The target is thiamine-phosphate synthase: MKLDLYLVTDATLSGERGVVETVRQAVNGGVTIVQLREKHGSAADQLRQLEELAEAIDGRADLVINDRLDVAVAARARGLRVGVHLGQGDDAVTRARAELGPDAIVGLTANTRAHREAVVLMDPGTIDYLGVGVIRPTTTKPDHPPALGVSGFREFAAHTELPCVAIGGVQFADVVPLRTAGAAGIALVSALCAAPHPAEAARMFLSEWQEAAR

The starting binder is a nanobody (VHH): EVQLQASGGGLVQAGGSLRLSCAASGRTYGIDVMAWFRQAPGKEREFVTAIDWSQDYTSYTDSVKGRFTISRDNAKNTVYLEMNSLKPEDTAVYYCATLNDWLEIDYDDEDNYDYWGQGTQVTVSS

Structure prediction before any mutation:
Amino acid sequence: MKLDLYLVTDATLSGERGVVETVRQAVNGGVTIVQLREKHGSAADQLRQLEELAEAIDGRADLVINDRLDVAVAARARGLRVGVHLGQGDDAVTRARAELGPDAIVGLTANTRAHREAVVLMDPGTIDYLGVGVIRPTTTKPDHPPALGVSGFREFAAHTELPCVAIGGVQFADVVPLRTAGAAGIALVSALCAAPHPAEAARMFLSEWQEAAR
Amino acid sequence: EVQLQASGGGLVQAGGSLRLSCAASGRTYGIDVMAWFRQAPGKEREFVTAIDWSQDYTSYTDSVKGRFTISRDNAKNTVYLEMNSLKPEDTAVYYCATLNDWLEIDYDDEDNYDYWGQGTQVTVSS
């Protein structure tokens, strides 16, 4: 499992190119893990999307789905290697590990002290990584949870041995500071999905990531 | 898949109080945000309030601030809405909704929510 450059899909931002072609180009550019993030499709629609994504990825990156453990289970029954990313505590991830087995990727959102405390109490091997964010506000609206920033990310990552992926408003200038702060990877939405050339955008982010000292 | 059952609606006089509840069942993985929306007759559905899993962050639309209080019980997978000082303008069907997405911090956009309850009617008489 490589978390270095993590793509989260967005159908609207991918535009006329669409999600599948955006992912194909981004993986050509060095994306190492892809999350299908689809908020409105049926289980059948999301399963079809996973099949199309798996073909486009062609084993060059890991594939997870946001939230839909039921769809991940169905995809694995069809022979796809699909993990899941969940946004809530240990009961959900314990069930995901039980239903998907020991080799599936299971990720968890963790951006508060409550999340960190729950993670410390988990059995080893329950989850594979934490998604830690948001780094910068992704909305201009005044009412939203406060962003962590690079400093908040560093503080969170210092209190866990699990790999932490930085997500939410991550900009090119944040790549080196985030890796220095202990990030195991960076996750991008608009910087890849809306890029005129997703493969080139992915190469630029990966190059900057690789230049950061470990 | 999450199934949401809202209850506690009814008829109340202006100035009165009601408490709504919404229980989540089925596959409830990753219930990060629980929220209430409402739809008055002939109007579009609008955001009322949301609460995150940690309960450290709550959001309220301006028209209900100081009158409504959201809370949640994670052990029961249930969200509550305490409504005080009710006004005729609060008359609506109240819907609970859940959001499970590590990227979303825009809790007032109904398009961001994954699962919806059937709603419960609140009627405030003048």

The site is built mostly from loops. It offers charged groups at target R37, K39, D67 and K141, a partly hydrophobic patch at target L69, L86, A92 and R95, and a loop carrying target D143, H144 and P145. All three of the nanobody's binding loops, CDR1, CDR2 and CDR3, reach this surface. Target residues are always labelled as such; all others belong to the binder, numbered sequentially along the chain rather than by an antibody scheme.

Every structure here, and every gain, loss or lack of change, is computed rather than measured. Each trial mutates the reference, the best design so far, and is compared with it.

Trial 1 is R27K+S59G. R27 in CDR1 has no stable partner on the target, and S59 in CDR2 only grazes target D143. The modelled interaction gets weaker, and the starting design remains the reference. The variant cannot be placed reliably, and the sparse original contacts do not explain the loss.

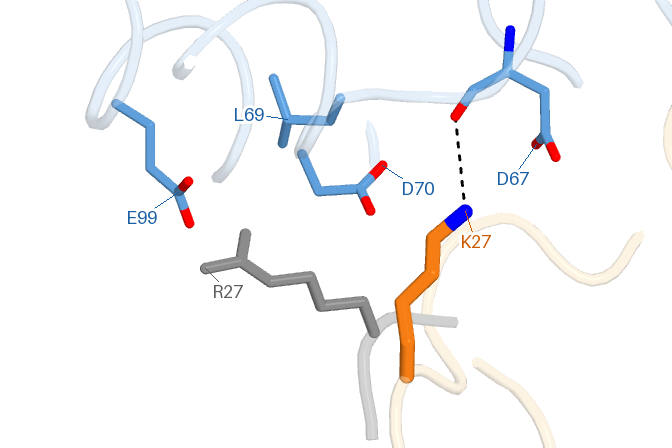
R27K near target D67, L69 and D70, with the old side chain in gray, the new one in orange and target residues in blue. These views use one predicted model apiece and draw its polar contacts as dashes; some don't hold up in repeat predictions, and the text doesn't count them.

Trial 2, Y57K+L103F+Y107W, spans CDR2 and CDR3. Y57 hydrogen-bonds to the backbone of target H144 and lies against target H144 and P145. L103 contacts target V8, R37 and I167, while Y107 rests on target P145. By the model, this variant is far less likely to bind, and it is dropped. No dependable binding geometry emerges. Losing the ring at 57 or crowding the site with larger CDR3 side chains could each be responsible.

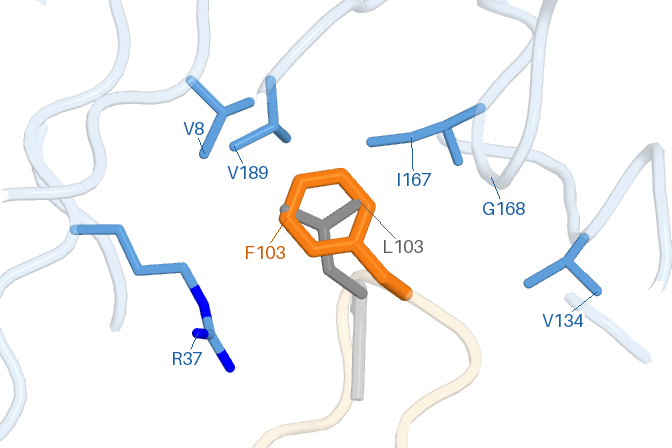
L103F among target V8, R37, V134 and I167.

Trial 3 makes W53Y+S59K+I105F. W53 in CDR2 lies against target Q88 and H115, S59 brushes target D143, and I105 in CDR3 nestles among target V134, P137, T139, H144 and P145. The result is a weaker modelled interaction, so the reference stands. K59 forms a salt bridge with target D143, but Y53 trades target H115 for target G89, F105 loses target P137 and T139, and Y107 leaves target P145. The new charge pair probably cannot repay the lost packing.

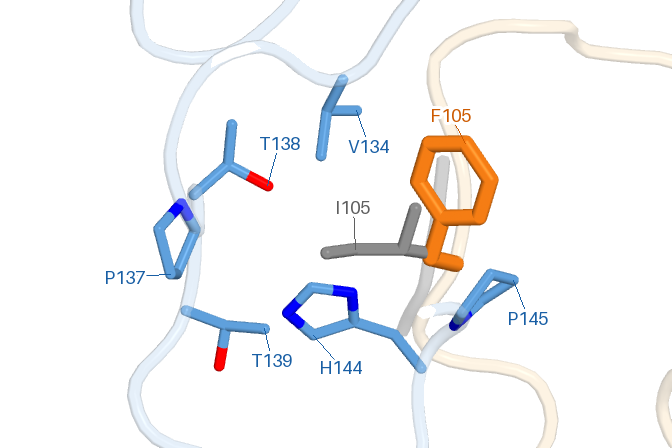
I105F beside target V134, P137, T139, H144 and P145.

Trial 4, Y57D+Y107F, replaces two tyrosines that touch target P145, the first also bonded to the backbone of target H144. The modelled interaction becomes much weaker, and neither mutation is kept. The binder finds no convincing position. Y107F removes only a hydroxyl, whereas Y57D removes a ring and brings negative charge near target D143, making it the likelier cause.

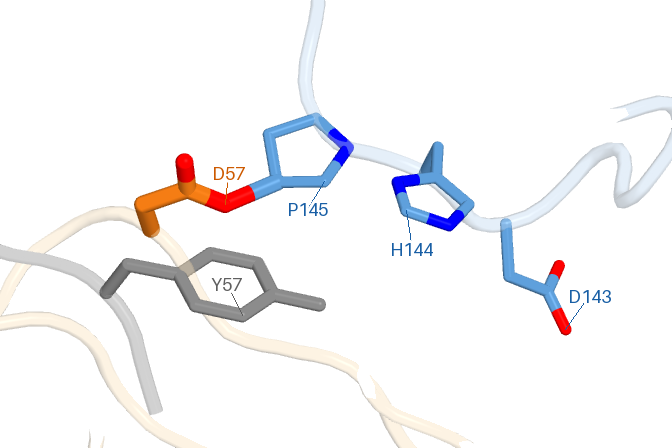
Y57D beside target D143, H144 and P145.

Trial 5 combines I31Y+N100T+I105K. I31 in CDR1 just reaches target Q88, N100 in CDR3 leans on target D67, and I105 sits among target V134, P145 and their neighbours. Binding is far less likely, by the model, and the reference is unchanged. The new contacts are too uncertain to read. Putting a charged lysine into largely nonpolar surroundings may be costly, though the other mutations could contribute.

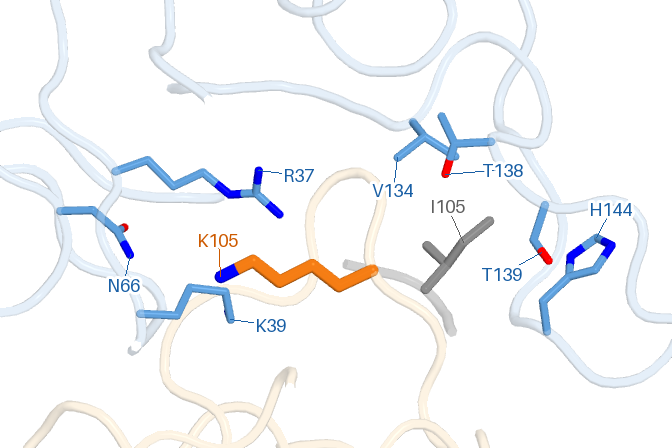
I105K, with the variant overlaid on the earlier design's pose, near target V134, T138, T139 and H144.

Trial 6 is Y57R alone, replacing the tyrosine that lies along target H144 and P145. The modelled interaction gets much weaker, and Y57 stays. Although the variant has no trustworthy pose, a single mutation lets us assign the loss to this position. Arginine can donate hydrogen bonds, so the likely requirement is tyrosine's particular geometry: a flat ring that packs while holding its hydroxyl in place.

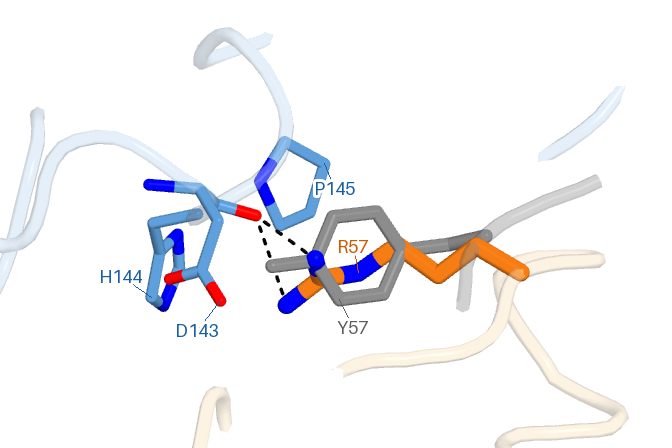
Y57R next to target D143, H144 and P145.

Trial 7 is Q55F, at a CDR2 glutamine that makes no lasting contact with the target. The modelled interaction gets much stronger, and this variant becomes the reference. F55 packs against target N111, G133, V134 and P145, suggesting that the ring fills space the glutamine leaves unused. The rest of the interface adjusts: Y29 in CDR1 gains a hydrogen bond to the backbone of target L69, while E104 loses its salt bridge with target R37.

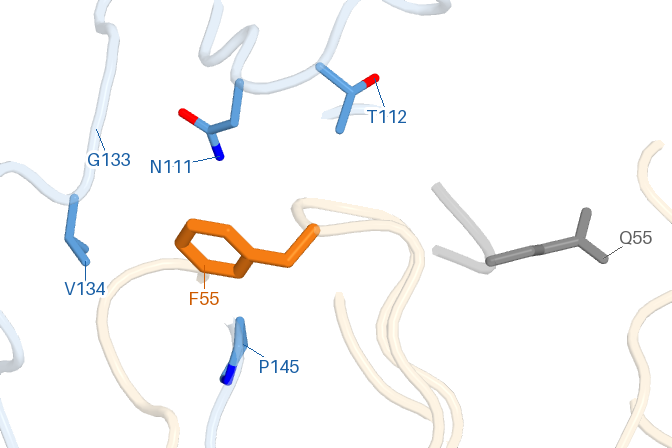
Q55F, with the old binder overlaid on the new pose, among target N111, G133, V134 and P145.

Trial 8 introduces D32N+Y107M. D32 in CDR1 skims target G87 and Q88, and Y107 rests on target P145. The model makes this variant far less likely to bind, so it is set aside. N32 settles against target G87, but M107 hardly reaches target P145. Despite gains elsewhere, D56 lets go of target T112 and D114 loses its salt bridge with target K39. These losses may account for the outcome, but the pair alone cannot tell us which mutation causes them.

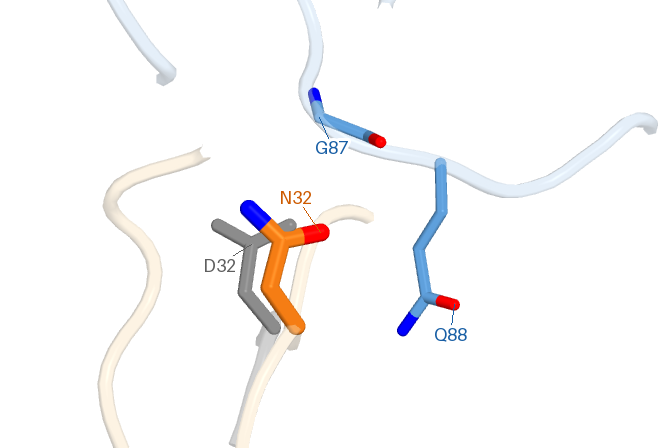
D32N beside target G87 and Q88.

Trial 9, D56E, lengthens a CDR2 side chain that touches and hydrogen-bonds to target T112. The modelled interaction weakens, and D56 is retained. E56 still touches target T112 but no longer makes the hydrogen bond, and the salt bridge from D114 to target K39 disappears. Since the charge is unchanged, the extra methylene probably misplaces the carboxylate.

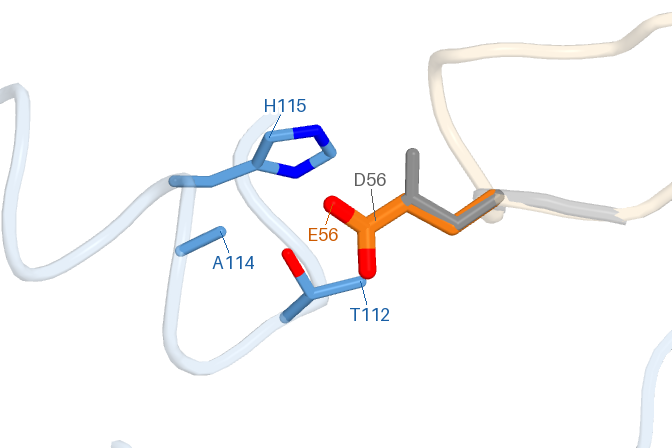
D56E near target T112, A114 and H115.

Trial 10 takes Y107M by itself, replacing the ring that rests on target P145. A much weaker modelled interaction follows, and the reference keeps its tyrosine. Methionine again makes only glancing contact, and D56 again separates from target T112, although I105 gains some packing. Y107M is thus sufficient for a loss like that in trial 8. In this background, the ring may help hold CDR2 and CDR3 in register on the target.

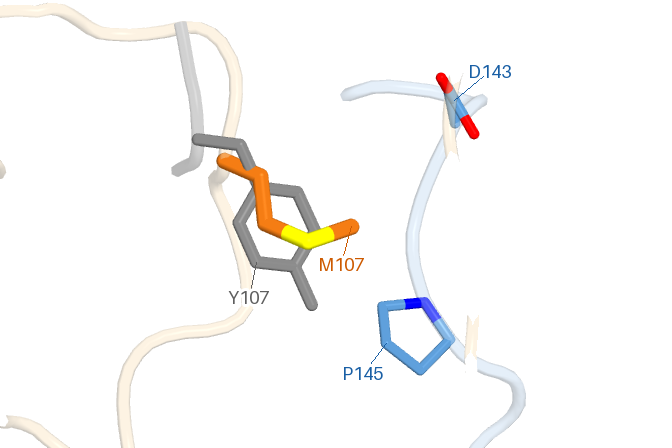
Y107M beside target D143 and P145.

Trial 11 is D32N+W102T+I105T. D32 lightly touches target G87 and Q88. In the current reference, W102 of CDR3 hydrogen-bonds to target T109 and contacts target T109 and I167, while I105 meets target T139 and P145. The variant is more likely to bind, by the model, and all three mutations carry forward. N32 hydrogen-bonds to the backbone of target Q88, T102 preserves the bond to target T109, and T105 still touches target P145. Asparagine offers a donor that aspartate lacks, and the smaller threonines may fit more easily, but no one mutation can take the credit.

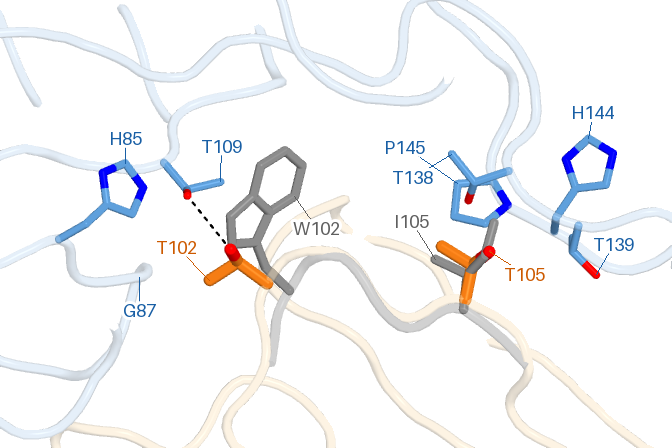
W102T and I105T with target T109, T138, T139 and P145.

Trial 12 pairs two CDR3 mutations, L99R+Y107M. L99 has marginal contact with target K39, and Y107 lies on target P145. The modelled interaction gets stronger, giving a new reference. R99 has no persistent target partner, M107 now packs properly against target P145, and N32 adds contact with target G87. Compare trial 10: the methionine that is harmful there is accommodated here. The mutations from trial 11, or R99, may reshape the loop, though the contacts do not establish why the design improves.

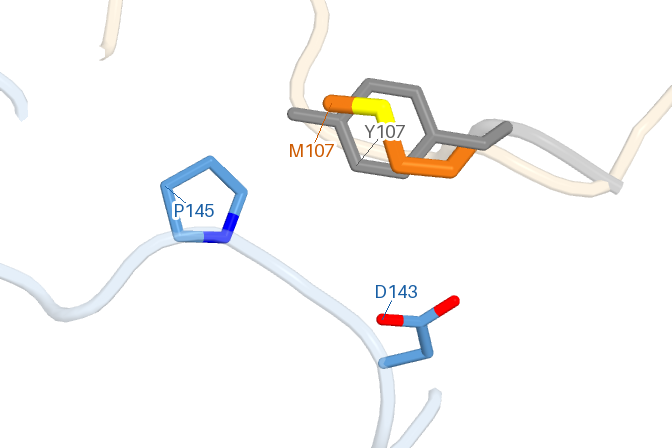
Y107M with target D143 and P145.

Trial 13 makes I31N+T102E. I31 grazes target G89, and T102 touches and hydrogen-bonds to target T109. By the model, binding becomes far less likely, and both mutations are discarded. N31 makes no steady contact. E102 keeps the bond to target T109 but brings its negative charge close to target D67, while Y29 loses target L69, L86 and R95. Repulsion and a loosened CDR1 plausibly outweigh a new salt bridge between D101 and target K39.

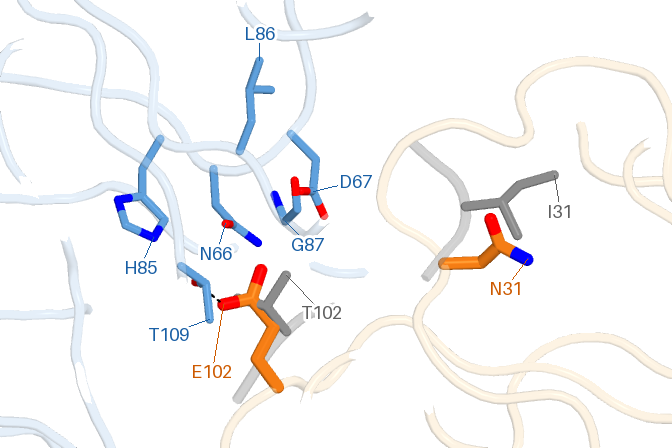
T102E and I31N with target D67, L86, G87 and T109.

Trial 14 is N32T+L103V. N32 contacts target G87 and bonds to the backbone of target Q88; L103 lies against target R37 and I167. The modelled interaction is much weaker, leaving the reference as it is. T32 lacks the bond to target Q88, and V103 no longer reaches target R37. V103 and T105 form hydrogen bonds with target T138, but D56 loses target T112 and Y29 loses target R95. The shorter side chains may let CDR3 shift at the other loops' expense.

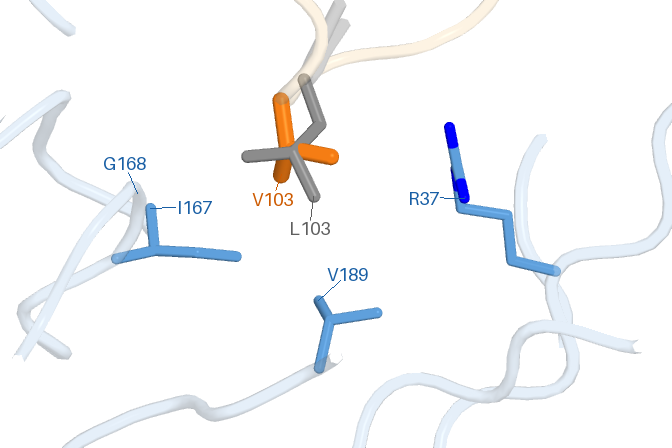
L103V among target R37, I167, G168 and V189.

Trial 15 combines Y29E+N100H+D101Y. Y29 fills the patch at target L69, L86, A92 and R95, N100 hydrogen-bonds to target D67, and D101 forms a salt bridge with target R37. This variant is much less likely to bind, by the model, and is not kept. It has no reliable placement. Aromatic packing, a hydrogen bond and a charge pair are all put at risk together, so their shares of the loss are unknown.

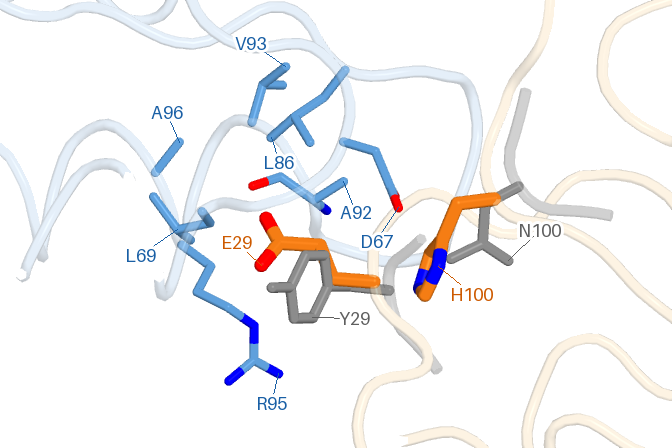
Y29E and N100H, with the variant overlaid on the earlier design's pose, near target D67, L69, L86, A92 and R95.

Trial 16 is Y29R+Y57E. Y29 occupies that same patch, while Y57 now hydrogen-bonds to target D143 and the backbone of target H144, and packs along target H144, P145 and P146. The modelled interaction weakens greatly, and both tyrosines stay. The predicted complex is too uncertain to supply contacts. The loss fits the other replacements at 57, suggesting that neither charge substitutes for the ring; the effect of Y29R is not isolated.

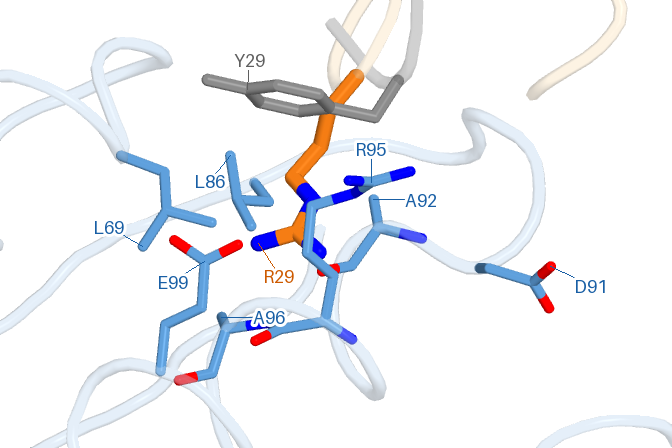
Y29R, with the variant overlaid on the earlier design's pose, beside target L69, L86, A92 and R95.

Trial 17 is E104I+M107Y. E104 in CDR3 forms a salt bridge with target K39, and M107 rests on target P145. The modelled interaction is about unchanged, and the reference is retained. I104 only brushes target R37 and K39, while Y107 takes over the contact with target P145. Either both positions are tolerant in this background, or the two effects cancel.

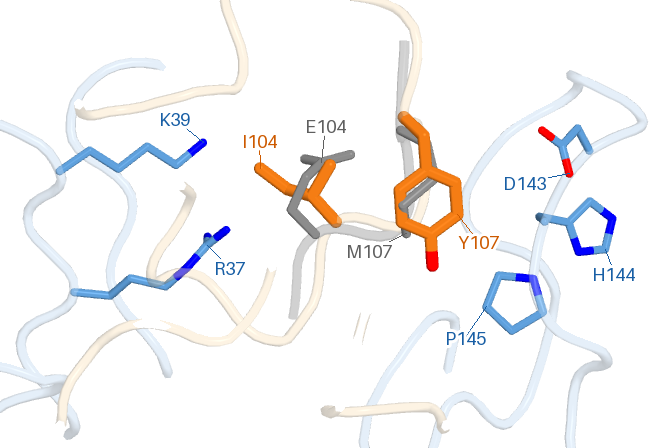
M107Y and E104I with target R37, K39 and P145.

The best design overall comes from trial 12 and carries D32N+Q55F+L99R+W102T+I105T+Y107M. Its modelled interaction is much stronger than the starting design's, and its interface is predicted with confidence. Its sequence is: EVQLQASGGGLVQAGGSLRLSCAASGRTYGINVMAWFRQAPGKEREFVTAIDWSFDYTSYTDSVKGRFTISRDNAKNTVYLEMNSLKPEDTAVYYCATRNDTLETDMDDEDNYDYWGQGTQVTVSS

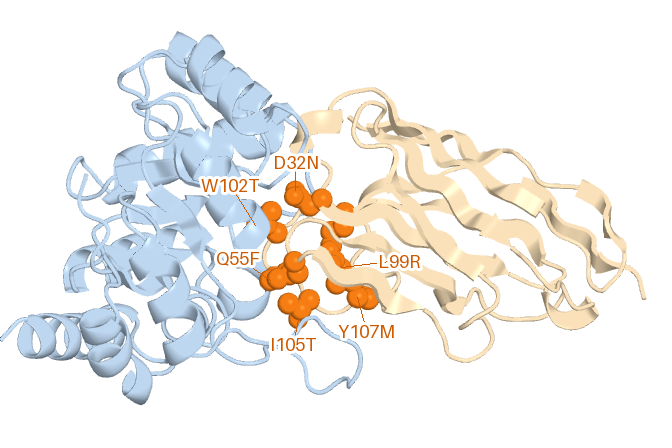
The whole final complex, with the target in pale blue, the binder in pale orange and side chains that differ from the start as orange spheres.

For this target, the predictions favor an aromatic CDR2. The clearest evidence supports phenylalanine at 55, against target N111, V134 and P145, and tyrosine at 57, along target D143 to P146. Between them, aspartate at 56 suits target T112 better than glutamate does. With less direct evidence, they favor tyrosine at 29 on the patch around target L69 and L86, and asparagine at 32 for the backbone of target Q88.

In CDR3, the favored design places small polar threonines at 102 and 105, leucine at 103 against target R37 and I167, and asparagine at 100 beside target D67. Acidic residues meet the target's basic ones: D101 pairs with target R37, D106 and D108 with target K141, and the apparently replaceable E104 with target K39. Position 107 needs to reach target P145, and whether methionine can do so depends on the surrounding sequence. The predictions argue against charge at 57 and, more tentatively because other mutations accompany them, against charge at 29, an acid at 102 near target D67, and lysine or phenylalanine at 105. Above all, they disfavor new contacts gained at the cost of Y29's packing or the hydrogen bond from D56 to target T112.